# Fitting a minibinder to a bacterial DUF2336 domain-containing protein

How do you cover a greasy patch whose rim carries both kinds of charge? On this bacterial DUF2336 domain-containing protein, helices present nonpolar side chains beside lysine, arginine and glutamate. A binder must displace water without stranding those charges.

Target: MNATNQKKNQKNNNNNEKKKKSLFQLIQDMTVSEKIKLAMKGDKEARTILMQDGNRMVQLAVLENPRITESEVVNICRSRNVDDEVLRRIANSREWSKLYQVRFSLVTNPKTPVAVSMRFISTLMANDLKSLAKSKSVPTAVATAARRAIARK

Starting minibinder: SPFDEAEDLFDRALDNEDGDDRPLDAFRRFARDHAGSDDPKLLKVIRFMAEALAYNRAQRAAQ

The two are predicted to dock like this:
């Protein structure tokens, strides 16, 4: 108990005027451990802020939160600011990858590893494959595979 | 609570100085002691924390 107060005067002095810091400001003062705890148990506002943290393990902790929603996962799949391991974990989740919008969002994201995108191309609808085939934002291999998938229908 | 203990051990293990494995060993003992728990939330937390510690150690070794 007393050993856990070694840093109290830095944080407590900043909070002494009875005003609450914004959640964003509070998170900036957290250790990686505190961020992981909050990511796994916190609400949507906390999860949104923590998914933008530069630490891969903090971002992955957001995915472990049982309250994370489908719309949040789709938004993560569209993000250029997440670690590619986050995209890989979503792609390897049967619960999330069964969702069409998740698979399409992953394939259209240039941060998604090409091997991951290639797994999902054959499962996409013809109109979305056509869009991918014309896309300049995806790797050439993904656009080529989309063209081939259209020809096979 | 076991969640509070896990968090304390994790924090100590994550922030310890190079060459002192005692905090990491303490977390590993805690994880072994709880491996048979029937609380799936606790097991999930412990498994994730173990992964985070392994990642941090690998990043330090690569420097």
């Amino acid at each position: 108990m007393n050993a856990t107060n070694q840093k109290k005067n830095q944080k407590n002095n900043n909070n002494n005027e009875k005003k609450k810091k914004s959640l964003f400001q509070l998170i900036q003062d957290m250790t990686v451990s505190e961020k992981i705890k909050l990511a796994m148990k916190g609400d949507k506002e906390a999860r949104t802020i923590l998914m933008q943290d530069g630490n891969r393990m903090v971002q992955l902790a957001v995915l472990e939160n049982p309250r994370i929603t489908e719309s949040e996962v789709v938004n993560i799949c569209r993000s250029r600011n997440v670690d590619d391991e986050v995209l890989r974990r979503i792609a390897n989740s049967r619960e999330w990858s069964k969702l069409y919008q998740v698979r399409f969002s992953l394939v259209t994201n240039p941060k998604t590893p090409v091997a991951v995108s290639m797994r999902f191309i054959s499962t996409l609808m013809a109109n979305d494959l056509k869009s991918l085939a014309k896309s300049k934002s995806v790797p050439t291999a993904v656009a080529t595979a989309a063209r081939r998938a259209i020809a096979r229908k | 609570s076991p969640f509070d203990e896990a968090e304390d051990l994790f924090d100590r293990a994550l922030d310890n100085e190079d060459g002192d494995d005692r905090p990491l060993d303490a977390f590993r003992r805690f994880a072994r002691d709880h491996a048979g728990s029937d609380d799936p939330k606790l097991l999930k937390v412990i498994r994730f924390m173990a992964e985070a510690l392994a990642y941090n150690r690998a990043q330090r070794a690569a420097q």

Every structure and binding outcome here is computed, not measured. Each design alters the template, the best design so far, which stays until another surpasses it. Target residues are called such; all others are the binder's.

## K to R at position 44, E to Y at 51, Y to Q at 55

On helix 3, K44 and E51 form salt bridges with target E64 and R89, respectively; E51 and Y55 touch target M57. Do these substitutions impair binding?

Result: Yes, predicted binding is impaired. No reliable pose emerges to show why.

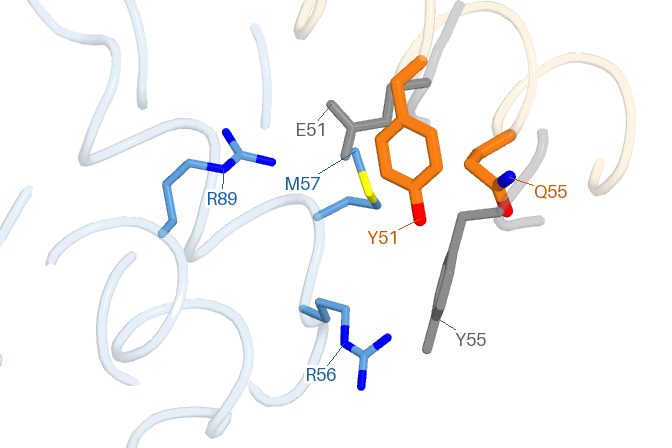
E to Y at 51 and Y to Q at 55 (old gray, new orange) near target R56, M57 and R89 (blue). Here and below, any dashes link polar atoms that lie close in one sampled model; a bond that most other predictions lack is treated as absent in the text.

## F to T at position 10, K to H at 44, F to K at 48

F10, on helix 1, touches target I36, and K44 pairs with target E64. F48 rests against target I36, M40, M57, L60, A61 and E64. Does this design gain or lose affinity?

Result: It loses much predicted affinity. Its placement is uncertain, but burying lysine in that patch is probably costly.

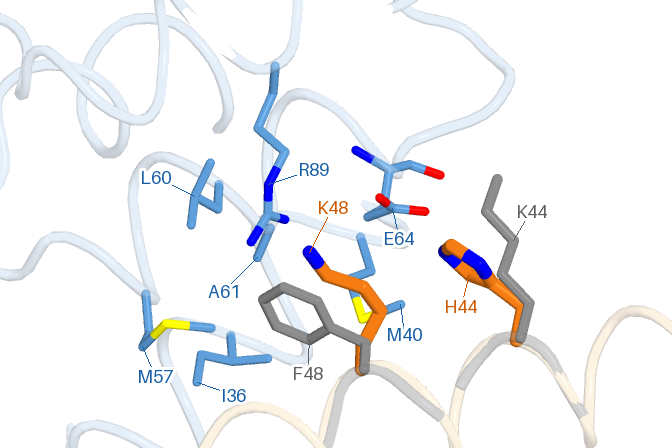
F to K at 48 and K to H at 44, overlaid on the template pose near target M40, M57 and E64.

## F to V at position 10, K to R at 44, Y to F at 55

The old residues meet target I36, E64 and M57, respectively. We need something at least as good as the template: does this qualify?

Result: No, it is predicted to fall short. F55 still touches target M57, but V10 has no lasting contact and R44 turns to target E95. Valine may be too short.

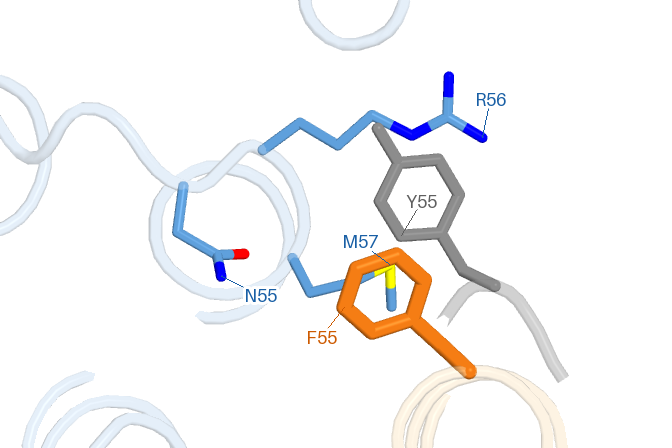
Y to F at 55 near target N55 and M57.

## L to V at position 14, F to I at 48, E to V at 51

L14, on helix 1, touches target S33; F48 covers the patch; E51 meets target M57 and R89. Does binding suffer?

Result: Yes, severely in the model, with no dependable pose. Three beta-branched side chains may strain the helices and fit poorly.

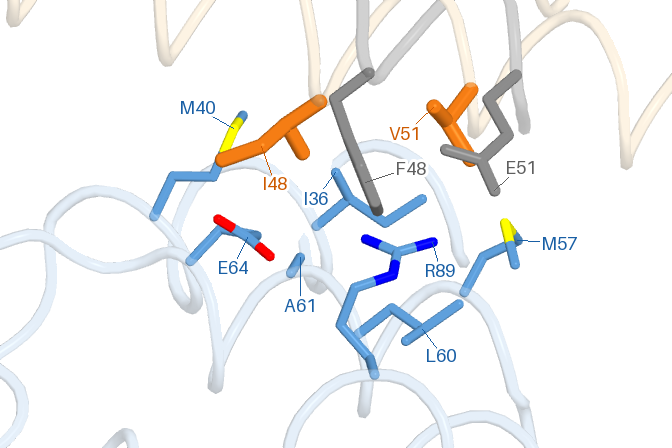
F to I at 48 and E to V at 51 near target M40, M57 and R89.

## F to V at position 48, E to D at 51

Both the patch-covering F48 and E51, partner of target R89, shrink. Does affinity rise or fall?

Result: Predicted affinity falls. The pose is unresolved, though shorter side chains plausibly miss their partners.

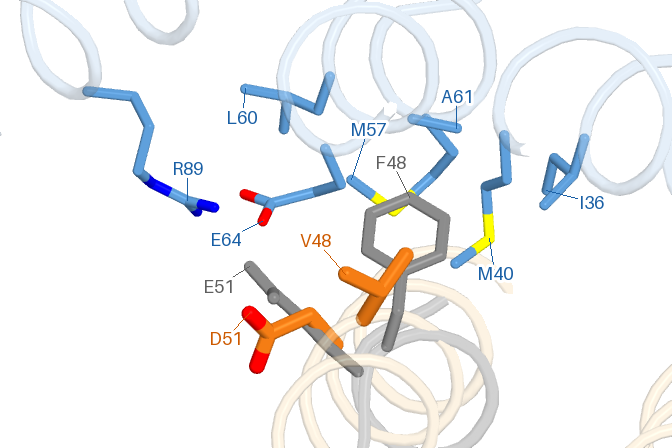
F to V at 48 and E to D at 51 near target M40, M57 and R89.

## K to R at position 44, A to G at 52

K44 pairs with target E64, while A52 grazes target I36 and M57. Does this design measure up to the template?

Result: No, predicted binding is weaker. There is no trustworthy pose; glycine may loosen helix 3.

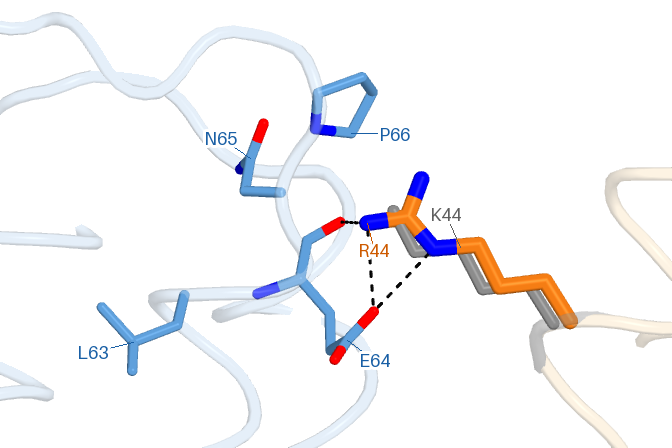
K to R at 44 near target E64 and P66.

## D to L at position 21, V to R at 45

Neither D21, on helix 2, nor V45, on helix 3, consistently touches the target. Is binding impaired?

Result: Not at all; predicted binding is greatly enhanced, and this becomes the template. R45 hydrogen-bonds to the backbone of target E64, while F10, D11 and L14 gain contacts with target M40, K41 and I36, respectively. L21 stays clear of the target, although an indirect contribution cannot be excluded.

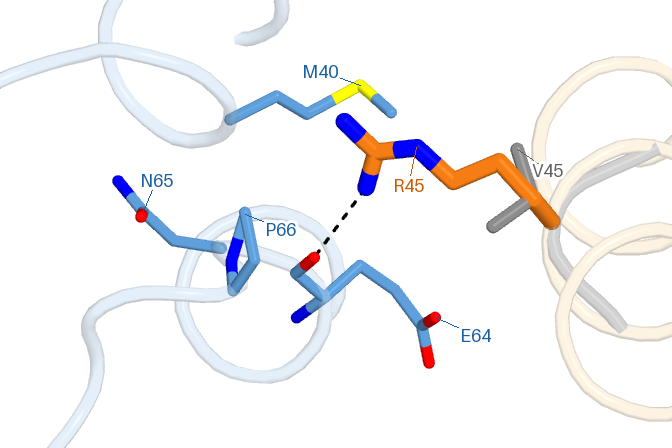
V to R at 45 near target M40 and E64, with the old binder overlaid on the new pose.

## L to Q at position 14, F to L at 48, E to I at 51

L14 now touches target S33, I36 and K37; F48 covers the patch; E51 pairs with target R89. Is affinity gained or lost?

Result: Much is lost in the prediction. Q14 hydrogen-bonds to target S33, but L48 misses target M57 and L60, and I51 cannot form the salt bridge. The new polar contacts apparently cannot compensate.

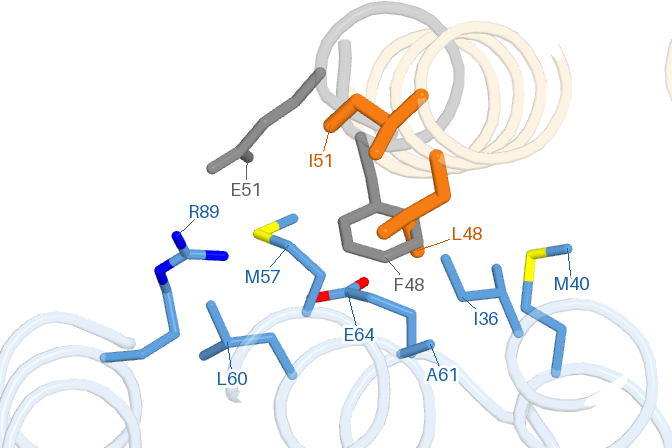
F to L at 48 and E to I at 51 near target M57, L60 and R89.

## D to Y at position 11, K to R at 44

D11, on helix 1, touches target K37 and pairs with target K41; K44 pairs with target E64. Does this clear the template's bar?

Result: No, modeled binding falls short. Y11 still touches target K37, but both positions lose their salt bridges, a likely cost.

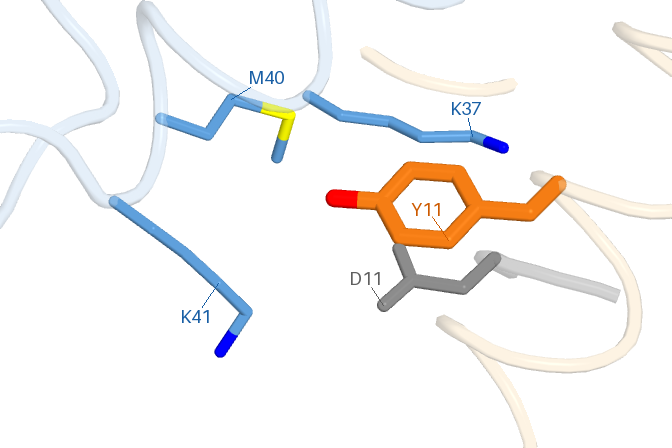
D to Y at 11 near target K37 and K41.

## F to D at position 10, Y to I at 55

F10 lies against target I36 and M40; Y55 touches target M57 and hydrogen-bonds to target N55. Is binding weakened?

Result: Yes, predicted binding drops sharply, leaving no reliable pose. Aspartate probably suits that nonpolar surface poorly.

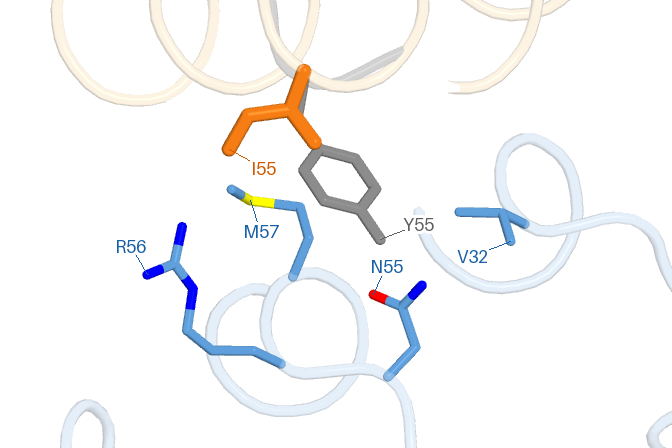
Y to I at 55, overlaid on the template pose near target N55 and M57.

## E to Q at position 7, L to A at 14, R to N at 45

E7, on helix 1, pairs with target K41; L14 touches target S33, I36 and K37; R45 bonds to target E64's backbone. Which way does affinity move?

Result: Computed affinity falls steeply. Q7 loses the salt bridge, A14 offers only a backbone hydrogen bond to target S33, and N45 scarcely reaches the target. These losses may add up.

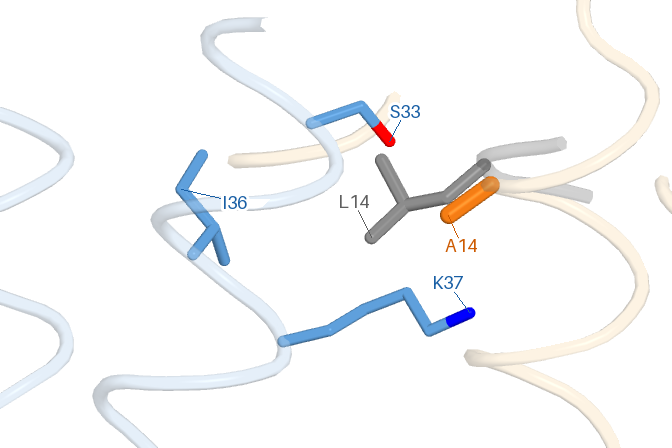
L to A at 14 near target S33, I36 and K37.

## D to Q at position 11, R to L at 45

D11 pairs with target K41, and R45 bonds to target E64's backbone. Do neutral replacements at least match the template?

Result: No, they are predicted to fall short. Q11 touches target S33 and L45 target M40, while F10 and L14 lose some packing, suggesting that helix 1 shifts.

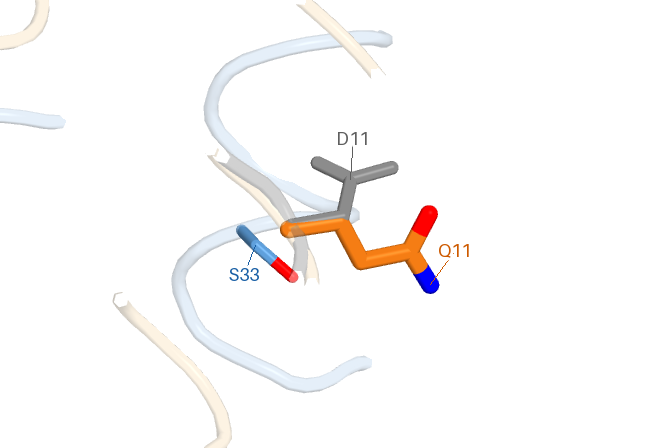
D to Q at 11 near target S33, with the old binder overlaid on the new pose.

## E to D at position 7, L to A at 14, K to E at 44

E7 and K44 pair with target K41 and E64; L14 touches target S33, I36 and K37. Does this design gain or lose affinity?

Result: It loses heavily in the model. Both salt bridges vanish, A14 only brushes target S33, and E44 probably repels nearby target E64.

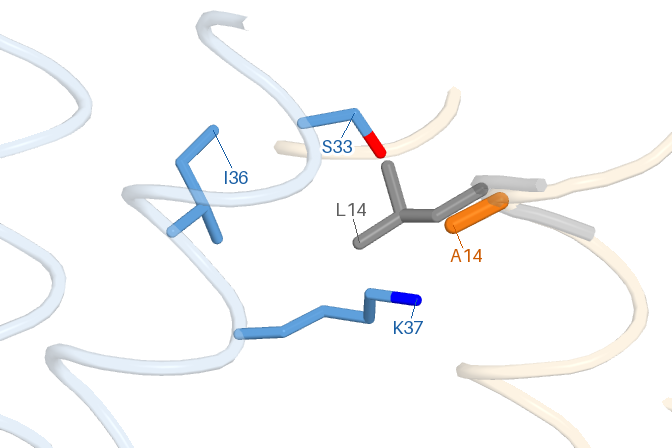
L to A at 14 beside target S33, I36 and K37.

## D to E at position 11, L to Y at 14

D11 meets target K37 and K41; L14 meets target S33, I36 and K37. Do larger residues clear the bar?

Result: Yes, this design surpasses the template in predicted binding and replaces it. E11 pairs with target K37, and Y14 covers target V32, S33 and I36. These contacts may outweigh E11's closeness to target E34 and the loss of R45's hydrogen bond.

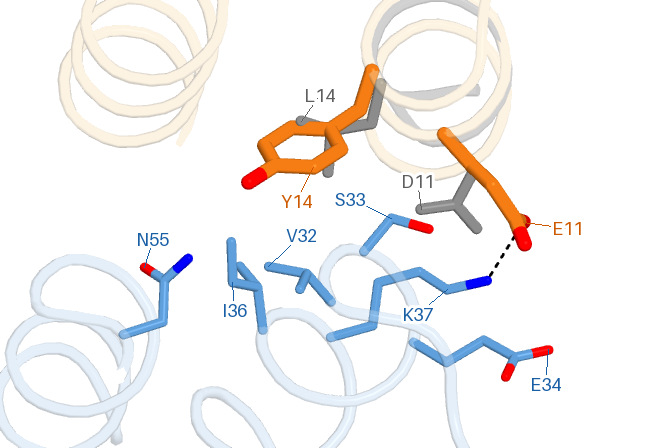
D to E at 11 and L to Y at 14 near target V32, I36 and K37, with the old binder overlaid on the new pose.

## Y to L at position 14, N to I at 56, R to Y at 57

Y14 covers target V32, S33 and I36; N56 and R57, on helix 3, have no regular target partners. Is binding impaired?

Result: No, predicted binding is enhanced, and this becomes the template. L14 touches target S33 and K37, E11 pairs with target K41, and Y57 stays unengaged. I56 reaches target V32 and I36, perhaps taking over the role of Y14.

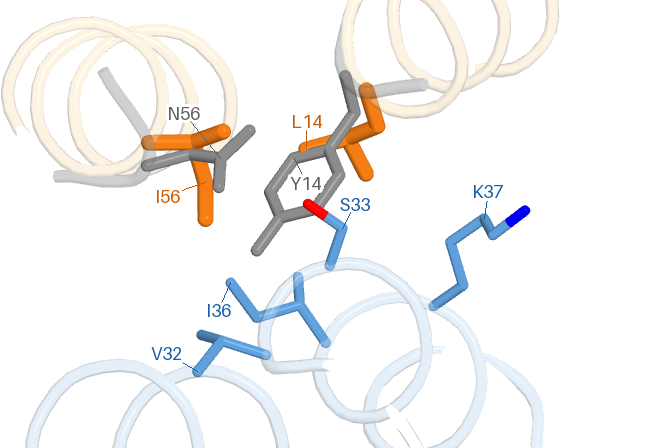
Y to L at 14 and N to I at 56 near target V32, S33 and I36, with the old binder overlaid on the new pose.

## D to R at position 38, A to V at 52

D38 sits in a loop without lasting target contact; A52 touches target M57. Is affinity gained or lost?

Result: Neither; predicted affinity is roughly conserved, and the template stays. V52 adds target I36 while F10 loses it, possibly an even trade.

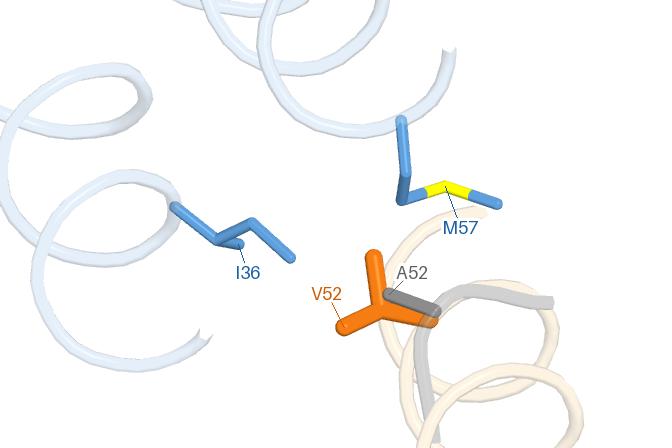
A to V at 52 near target I36 and M57.

## E to K at position 7, R to I at 45

E7 pairs with target K41, and in this template R45 again bonds to target E64's backbone. Does this design meet the standard?

Result: Yes, predicted binding about matches the template, which stays. I45 lies against target M40 and E64, perhaps offsetting repulsion between K7 and target K41.

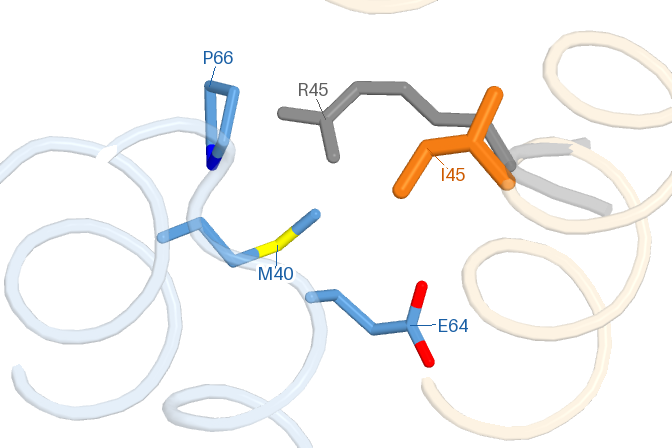
R to I at 45 near target M40 and E64.

## E to K at position 7, E to D at 51, A to K at 52

The old residues meet target K41, R89 and M57, respectively. Does binding suffer?

Result: Yes, predicted binding is badly impaired. No convincing pose emerges, but K52 may push charge against the nonpolar patch.

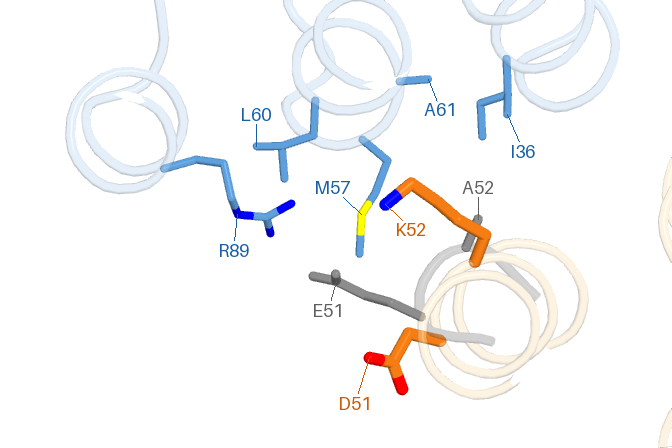
E to D at 51 and A to K at 52 near target I36, M57 and R89.

## K to T at position 44, A to L at 52

K44 pairs with target E64, and A52 touches target M57. Does affinity rise or fall?

Result: Predicted affinity falls sharply. T44 loses the salt bridge. L52 touches target I36 and M57, but F48 and E51 lose contact with that methionine, suggesting crowding.

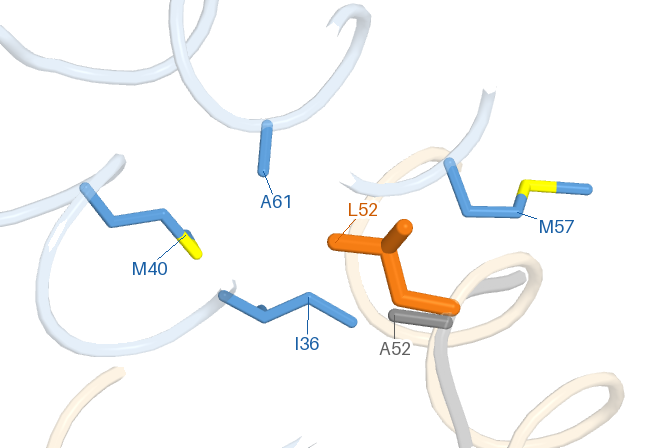
A to L at 52 near target I36 and M57.

## What this target wants

The best design carries E11, L21, R45, I56 and Y57, and is predicted to bind far better than the start.

Its sequence: SPFDEAEDLFERALDNEDGDLRPLDAFRRFARDHAGSDDPKLLKRIRFMAEALAYIYAQRAAQ

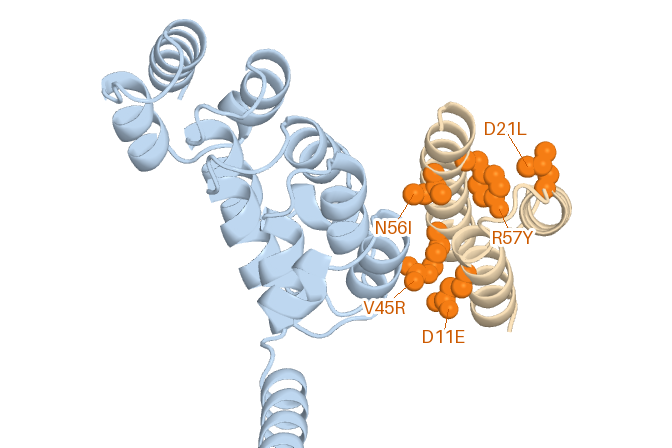
The final complex, target pale blue and binder pale orange, with side chains that differ from the start as orange spheres.

The predictions favor a nonpolar center: aromatic F48 over target M40, M57, L60 and A61, with F10 on target I36 and M40. L14, M49, Y55 and I56 extend the packing, and position 52 suits small alanine or valine.

Around the rim, they favor acidic residues at 7, 11 and 15 facing target K37 and K41, E51 facing target R89, and K44 and R45 at target E64. Positions 7 and 45 allow some latitude, since lysine and isoleucine there are tolerated together.

The predictions argue against replacing F10, K44, F48 or E51 with the residues tried, shrinking L14, or putting glycine, lysine or leucine at 52. Because substitutions always come in groups here, each single-position preference remains an inference.